# Shaping a Minibinder Against OmpR

The target was OmpR, a DNA-binding transcriptional regulator from Pseudomonadota. The site combined hydrophobic side chains from its helices, strands and loops with a neighbouring group of charged residues.

The target sequence used: MQESYKVLVVDDDMRLRALLERYLTEQGFQVRSAANAEQMDRILTRESIHLIVLDLMLPGEDGLSICRRLRSQNNPIPIIMVTAKGEEVDRIVGLEIGADDYIPKTF

The starting design, a helical minibinder of 82 residues: SVIYAYARIREVIERMPGEQAELKRIGERLFAEFESYPGVSERTARPFLYKVEKAAADPGRNPKVFELSLLLGLAIAKLESQ

Computed backbone of the complex, before any changes:
């Protein structure tokens, strides 16, 4: 039996974390959540994570800094950025920081 | 127009290179999500169409990243529409 795909959600919004945890669990993923970079780093130390969903606007170290740091450490974990600003972040993410995709928080 | 957006997305996904069974499952999952998405229109479906078309042009795409990107987008859109 194959191990479930583990997704780490990093977002300081507790309601959004809970929604994504519930929704992705219903879709068959294993979900972990972190409110900030420090919690994310602790989880990454303890567990194998297959993909990170990363909020751009985090208190403390923000999502762009986190993504840049992980890539500078040669960490290839796929990263999907989640942002309140659509097209401008799309260009930044696609060209500069090594994220794998992006999703606007608003439509 | 919702039927058109869905048909386009499903057709593009099912034609992508990669595991056909996995791509079919992704297409079927997106169909179910579109049916459950209240107030779906071309305006709300357009960002997903764009992502699907860009992914179709990228033969090196990670299929799990693609699947999760679409599912997360749908989940957030459902939250915003409440």
């Amino acid at each position: 039996m194959q191990e479930s795909y583990k997704v780490l959600v990093v977002d300081d919004d507790m309601r959004l974390r809970a929604l994504l945890e519930r929704y992705l669990t219903e879709q068959g993923f294993q979900v972990r959540s972190a409110a900030n970079a420090e919690q994310m780093d602790r989880i990454l130390t303890r567990e194998s994570i297959h993909l990170i969903v990363l909020d751009l606007m985090l208190p403390g170290e923000d999502g762009l800094s986190i993504c840049r740091r992980l890539r500078s450490q040669n960490n290839p974990i796929p990263i999907i950025m989640v942002t309140a600003k659509g097209e401008e972040v799309d260009r930044i993410v696609g060209l500069e920081i090594g994220a794998d995709d992006y999703i606007p928080k608003t439509f | 127009s919702v039927i058109y957006a869905y048909a386009r997305i499903r057709e593009v996904i099912e034609r992508m290179p990669g595991e056909q069974a996995e791509l079919k499952r992704i297409g079927e999952r997106l169909f179910a999500e579109f049916e459950s998405y209240p107030g779906v229109s071309e305006r709300t479906a357009r960002p997903f169409l764009y992502k699907v078309e860009k992914a179709a042009a990228d033969p090196g795409r990670n299929p799990k990243v693609f699947e999760l990107s679409l599912l997360l987008g749908l989940a957030i859109a459902k939250l915003e529409s409440q």

Every structure and binding outcome described here came from prediction rather than experiment. Each round made one or two substitutions in the current lead, the best binder up to that point, and was judged against it.

## 1. Leu71 to Asn

Against the target, the Leu71 to Asn form was predicted to perform worse than the starting design. Leu71, in the binder's fourth helix, had rested against target Tyr23, whereas the variant could not be placed with confidence. A small polar amide was probably a poor replacement for hydrocarbon beside an aromatic ring.

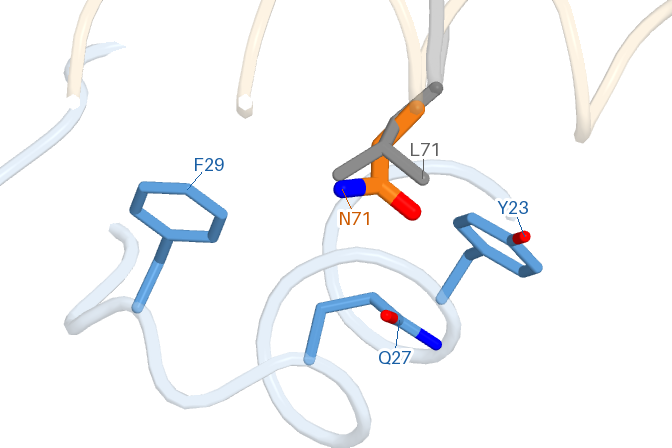
Binder Leu71 to Asn near target Tyr23, Gln27 and Phe29, with the old side chain gray, the new one orange and target residues blue. Throughout, dashed lines are the polar contacts of just the one model drawn; the text goes by what most predictions agree on, which may be fewer bonds.

## 2. Ser69 to Phe

Ser69 to Phe, compared with the current lead, was predicted to reduce affinity sharply. From helix 4, the serine had hydrogen-bonded to target Asp101, and no reliable binding arrangement emerged for the variant. Phenylalanine offered the carboxylate no hydroxyl, and its bulk may have crowded the interface.

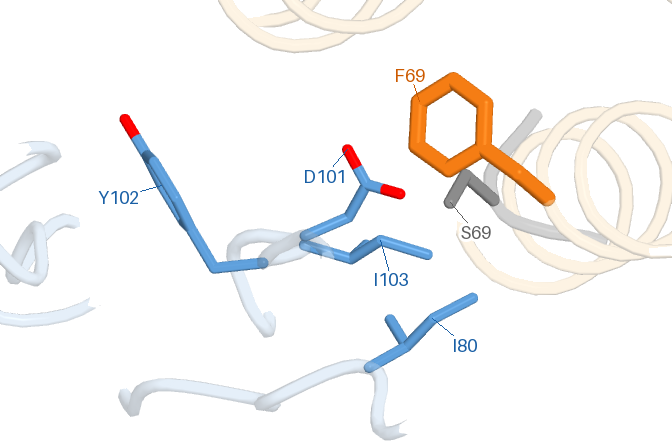
Binder Ser69 to Phe beside target Ile80, Asp101, Tyr102 and Ile103.

## 3. Lys64 to Tyr and Leu68 to Lys

With Lys64 to Tyr and Leu68 to Lys, both in helix 4, the modelled grip was far looser than before. Lys64 had lain against target Tyr5, and Leu68 among target Tyr5, Val7, Phe29 and Leu51. The variant's position on the target was uncertain. Burying a charge in that hydrophobic patch was a plausible cause, although neither substitution was tested alone.

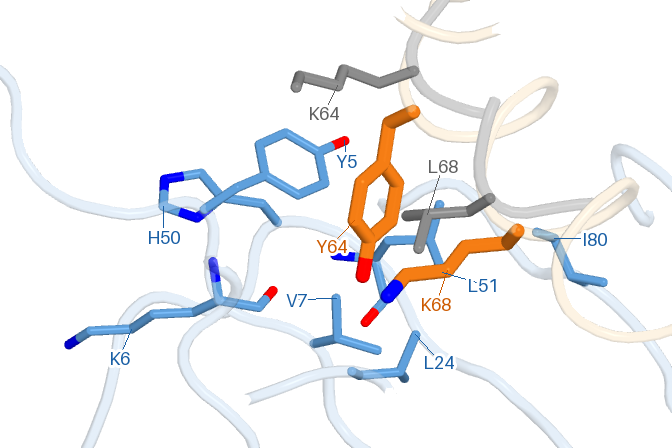
Binder Leu68 to Lys and Lys64 to Tyr, superimposed on the earlier design's pose, near target Tyr5, Val7, Leu24 and Leu51.

## 4. Leu68 to Ser and Ala77 to Leu

When Leu68 to Ser and Ala77 to Leu were introduced into helix 4, predicted binding held roughly steady. Ser68 only grazed the patch that leucine had filled, and Leu77 did not keep alanine's contact with target Phe107. Binder Glu33 also stopped leaning on target Tyr23. Position 68 seemed to tolerate a small neutral residue more readily than lysine, though the accompanying substitutions clouded that comparison. The pair was not retained.

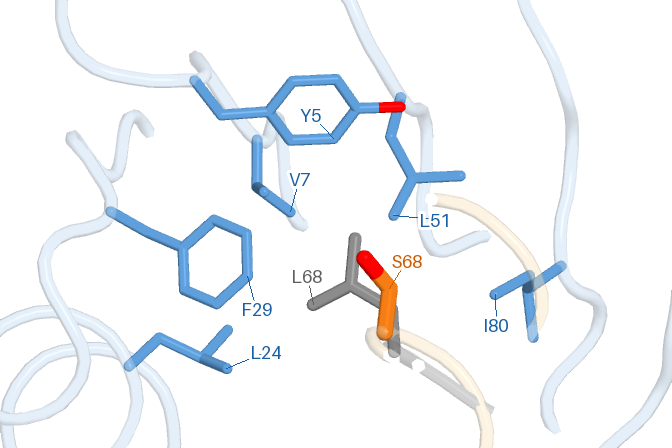
Binder Leu68 to Ser among target Tyr5, Val7, Phe29, Leu51 and Ile80.

## 5. Ser69 to Trp

Computed affinity after Ser69 to Trp was greatly reduced. The hydroxyl that had bonded to target Asp101 was again removed, and again no convincing complex formed. Together with round 2, this suggested that the position had little room for a large ring and suited a small hydrogen-bond donor.

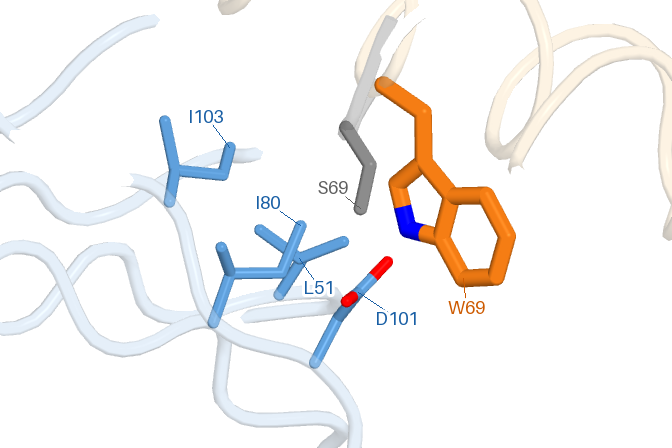
Binder Ser69 to Trp beside target Leu51, Ile80, Asp101 and Ile103.

## 6. Glu80 to Thr

With Glu80 to Thr in place, the target was expected to be held about equally tightly. Near the end of helix 4, glutamate had touched target Thr106, while threonine merely brushed target Lys105. This peripheral contact apparently contributed little, and the starting design remained the current lead.

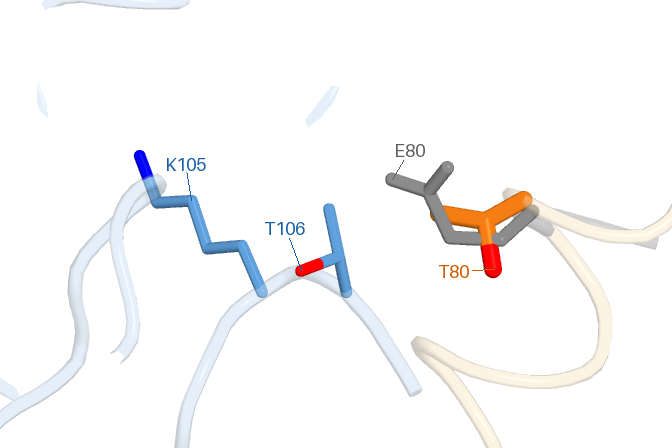
Binder Glu80 to Thr near target Lys105 and Thr106.

## 7. Val65 to Glu and Leu71 to Val

The form carrying Val65 to Glu and Leu71 to Val was predicted to perform worse than the current lead. In helix 4, Val65 had nestled against target Pro78, Ile80 and Asp100, and Leu71 against target Tyr23. The variant had no dependable placement. Glutamate may have been repelled by the aspartate, or the shorter valine may have failed to reach the tyrosine, but these effects could not be separated.

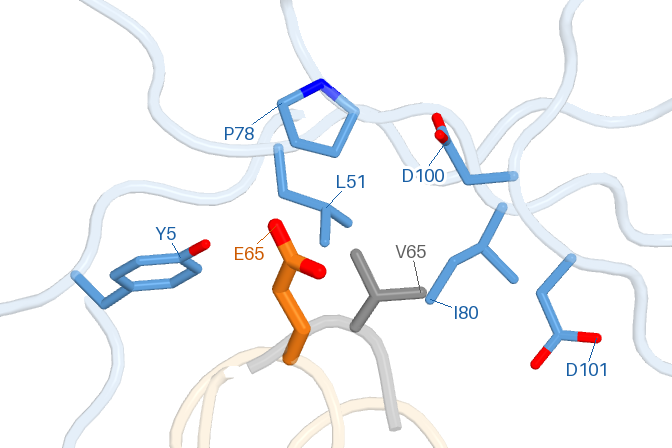
Binder Val65 to Glu near target Pro78, Ile80, Asp100 and Asp101.

## 8. Arg29 to Thr

Arg29 to Thr was predicted to enhance affinity, and the variant became the current lead. From helix 2, arginine had touched and hydrogen-bonded to target Gln27, whereas threonine made no lasting target contact. Packing was also lost between binder Glu33, Pro47 and Ile76 and target Tyr23, Phe107 and Lys105, respectively. The contacts therefore did not explain the gain.

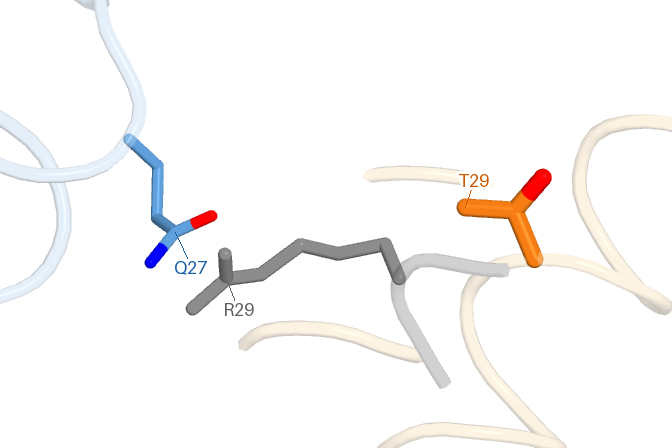
Binder Arg29 to Thr with target Gln27.

## 9. Val65 to Trp and Ile76 to Met

With Val65 to Trp and Ile76 to Met, the computed grip was much looser than before. Val65 had fitted against target Pro78, Ile80 and Asp100, while Ile76, farther along helix 4, had met target Thr106 and Phe107. No trustworthy bound structure resulted. Tryptophan was possibly too large for the space valine occupied, though methionine could have shared the blame.

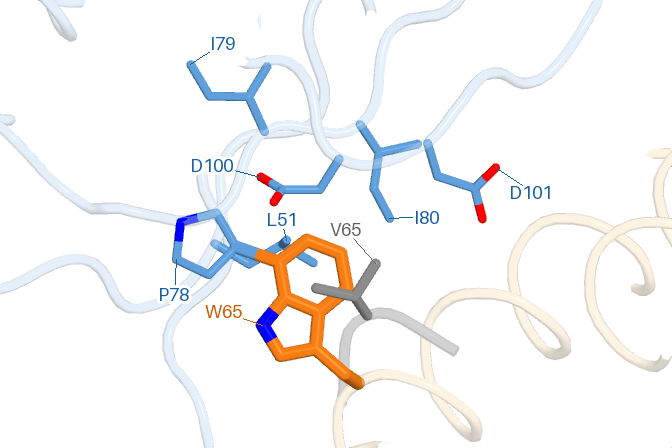
Binder Val65 to Trp near target Leu51, Pro78, Ile80 and Asp100.

## 10. Leu71 to Pro

When Leu71 to Pro was introduced, predicted binding declined steeply. In the current lead, this leucine lay against target Tyr23, Gln27 and Phe29, but the variant's placement was unresolved. Like asparagine and valine, proline lacked leucine's hydrophobic reach. With a constrained backbone and no amide hydrogen, it probably distorted helix 4 as well.

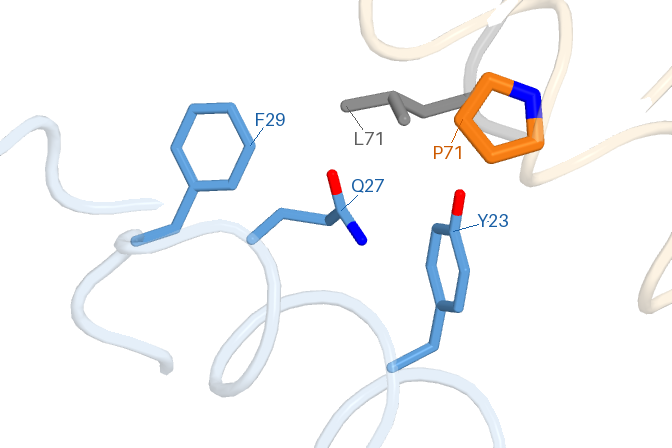
Binder Leu71 to Pro beside target Tyr23, Gln27 and Phe29.

## 11. Asn62 to Gly

Modelled affinity after Asn62 to Gly was much lower. This loop asparagine had only skimmed target Pro78, and glycine made no persistent contact. Nearby, however, binder Arg61 lost its salt bridge to target Asp101, and binder Val65 lost touch with target Asp100. New contacts at target Lys105 and Phe107 did not compensate. Glycine may have loosened a loop that positioned its neighbours.

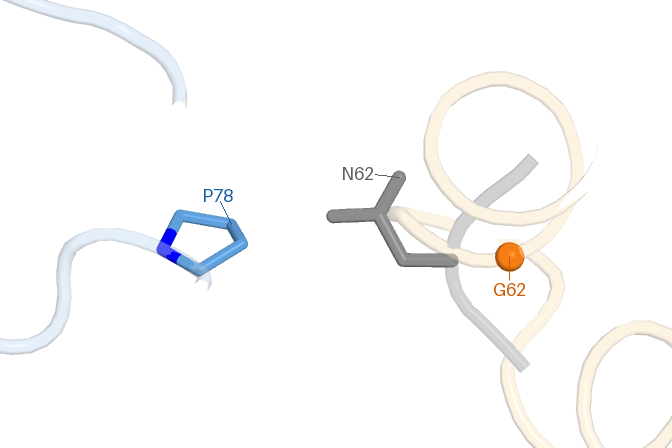
Binder Asn62 to Gly near target Pro78.

## 12. Pro47 to Leu and Ala75 to Leu

With Pro47 to Leu and Ala75 to Leu, the target was expected to be held far more tightly, and both were carried forward. In helix 3, Leu47 reached target Pro104, where proline had lacked a stable partner. In helix 4, Leu75 kept alanine's contact with target Tyr23 and extended to target Leu19.

Hydrogen bonds also appeared between binder Lys54 and the backbone of target Asp100, and between the backbone of binder Leu71 and target Tyr23, although binder Val65 and Leu72 gave up some packing. Fuller coverage of hydrophobic surface was a likely reason for the gain, but the credit belonged to the pair.

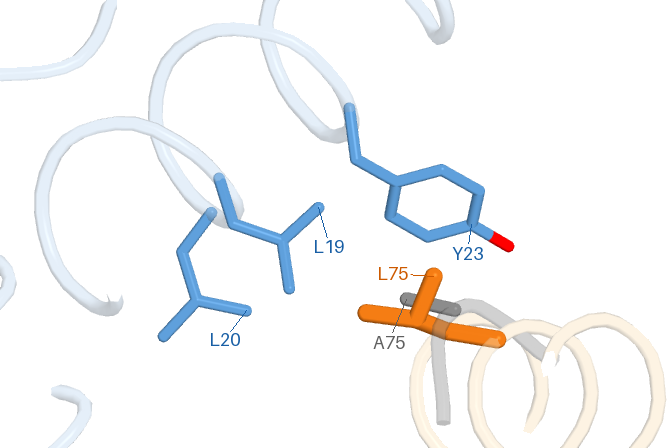
Binder Ala75 to Leu beside target Leu19, Leu20 and Tyr23.

## 13. Leu79 to Tyr

Against the target, the Leu79 to Tyr form was predicted to perform far worse than the current lead. Late in helix 4, leucine had rested on target Phe107, while tyrosine lay against target Leu16 and Leu19 instead. Despite added packing elsewhere, binder Lys54 and Arg61 lost their respective links to target Asp100 and Asp101. The larger ring may have shifted the binder at the expense of those polar contacts.

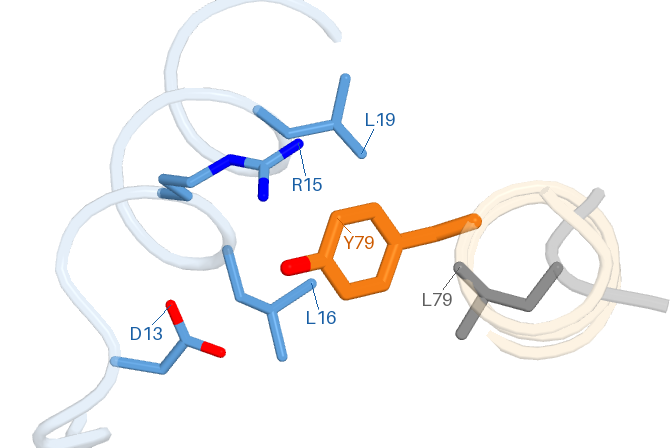
Binder Leu79 to Tyr, with the old binder superimposed on the new pose, near target Asp13, Arg15, Leu16 and Leu19.

## 14. Leu74 to Phe

Leu74 to Phe, in helix 4, was predicted to reduce affinity severely. Leucine had scarcely reached target Tyr23, whereas phenylalanine settled against it, and packing increased elsewhere too. Binder Lys54, however, lost its hydrogen bond to the backbone of target Asp100. That loss may have mattered, but the contacts did not readily account for so large a decline.

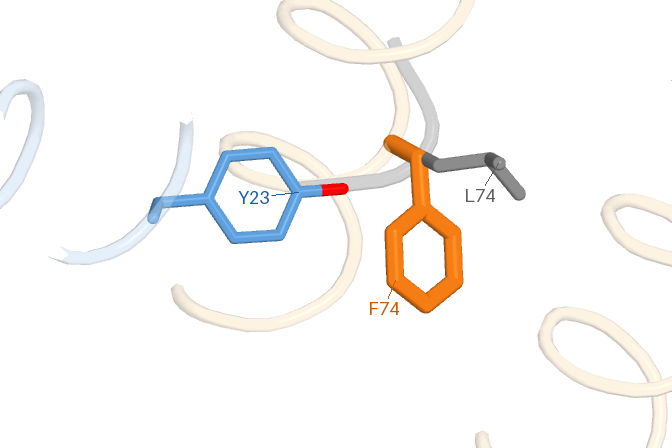
Binder Leu74 to Phe beside target Tyr23.

## 15. Leu47 to Phe and Leu75 to Glu

With Leu47 to Phe and Leu75 to Glu, the modelled grip was far looser than before. Phe47 kept the contact with target Pro104 and added target Ile103 and Phe107. Glu75 stayed against target Tyr23 but lost target Leu19, and binder Leu79 parted from target Phe107. A carboxylate on hydrophobic surface seemed the likelier fault, although the phenylalanine could not be cleared.

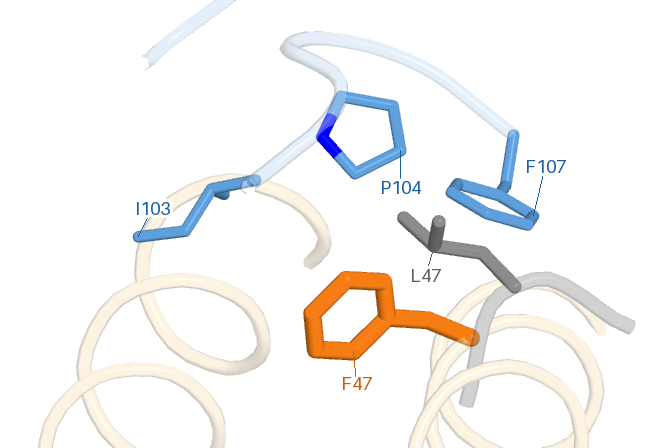
Binder Leu47 to Phe, with the old binder superimposed on the new pose, near target Ile103, Pro104 and Phe107.

## 16. Tyr50 to Glu

When Tyr50 to Glu was introduced into helix 3, predicted binding improved, and the variant became the current lead. Tyrosine had made only glancing contact with target Val89, Val93 and Asp101. Glutamate formed a salt bridge with target Arg91 and a hydrogen bond with target Tyr102, so the gain plausibly came from exchanging a loosely placed ring for a complementary charge. Elsewhere, binder Val65 and Leu75 gained target Ile80 and Phe107, respectively, while binder Leu68 lost target Val7.

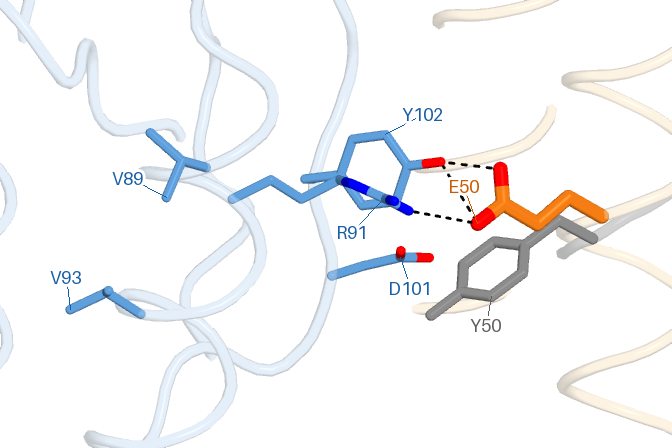
Binder Tyr50 to Glu near target Val89, Arg91, Val93, Asp101 and Tyr102.

## 17. Arg61 to Tyr

Computed affinity after Arg61 to Tyr was sharply reduced. From its loop, arginine had formed a salt bridge with target Asp101 and a hydrogen bond to the backbone of target Asp100. Tyrosine found no consistent partner. With no other contact changes apparent, the result pointed to the value of a long, positively charged side chain beside this acidic patch.

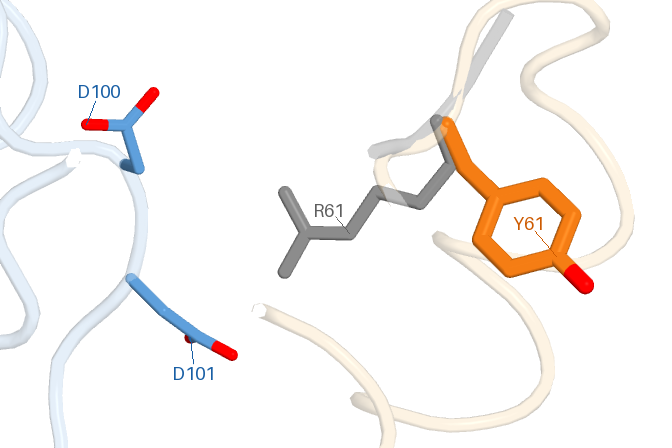
Binder Arg61 to Tyr near target Asp100 and Asp101.

## 18. Leu75 to Lys

Were Leu75 to Lys adopted, the target was predicted to be held far more weakly. Leucine had sat among target Leu19, Tyr23 and Phe107, and the lysine variant could not be positioned reliably. This single substitution supported the reading of round 15: a charge of either sign was probably costly to strip of water in such hydrophobic surroundings.

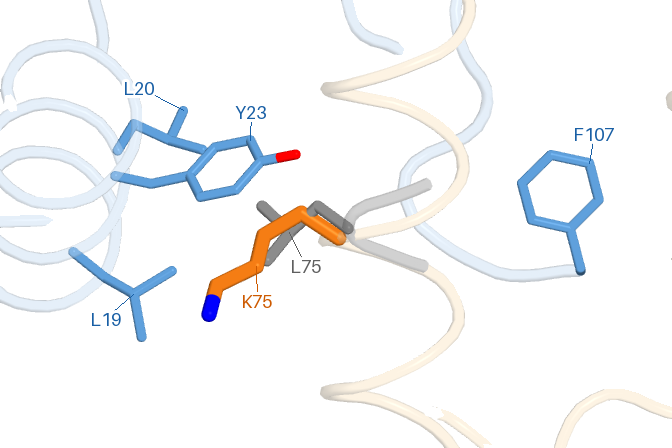
Binder Leu75 to Lys among target Leu19, Leu20, Tyr23 and Phe107.

## The resulting design and what OmpR favored

The best design was that of round 16, which carried Arg29 to Thr, Pro47 to Leu, Tyr50 to Glu and Ala75 to Leu. It was predicted to bind far better than the starting design, with a confidently modelled interface.

Its sequence: SVIYAYARIREVIERMPGEQAELKRIGETLFAEFESYPGVSERTARLFLEKVEKAAADPGRNPKVFELSLLLGLLIAKLESQ

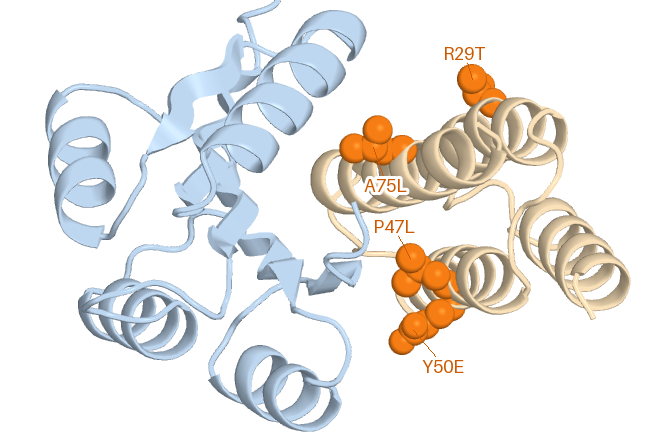
The whole final complex, with the target pale blue, the binder pale orange and side chains that differ from the start as orange spheres.

The predictions favored an aliphatic face on binder helix 4. Val65 met target Pro78 and Ile80, Leu71 met target Gln27 and Phe29, Leu75 lay among target Leu19, Tyr23 and Phe107, and Leu79 rested on that same phenylalanine. Binder Leu68, Leu72 and Ile76 completed the face, and Leu47 in helix 3 covered target Pro104, though none of these four was varied alone.

They also favored complementary polar groups beside that face. Binder Lys51, Lys54 and Arg61 formed salt bridges with target Asp101, to which the small binder Ser69 donated a hydrogen bond, while binder Glu50 paired with target Arg91 and Tyr102. Binder Arg43 remained close to target Lys85, a possible repulsion that went untested.

The predictions disfavored charge at binder position 75, asparagine or proline at 71, glycine at 62, and the aromatic rings tried at 61, 69, 74 and 79. Less certainly, because the substitutions came in pairs, they disfavored lysine at 68 and glutamate or tryptophan at 65. Added packing was no guarantee of better predicted binding, and variants that gained it while losing polar links to target Asp100 or Asp101 fared much worse.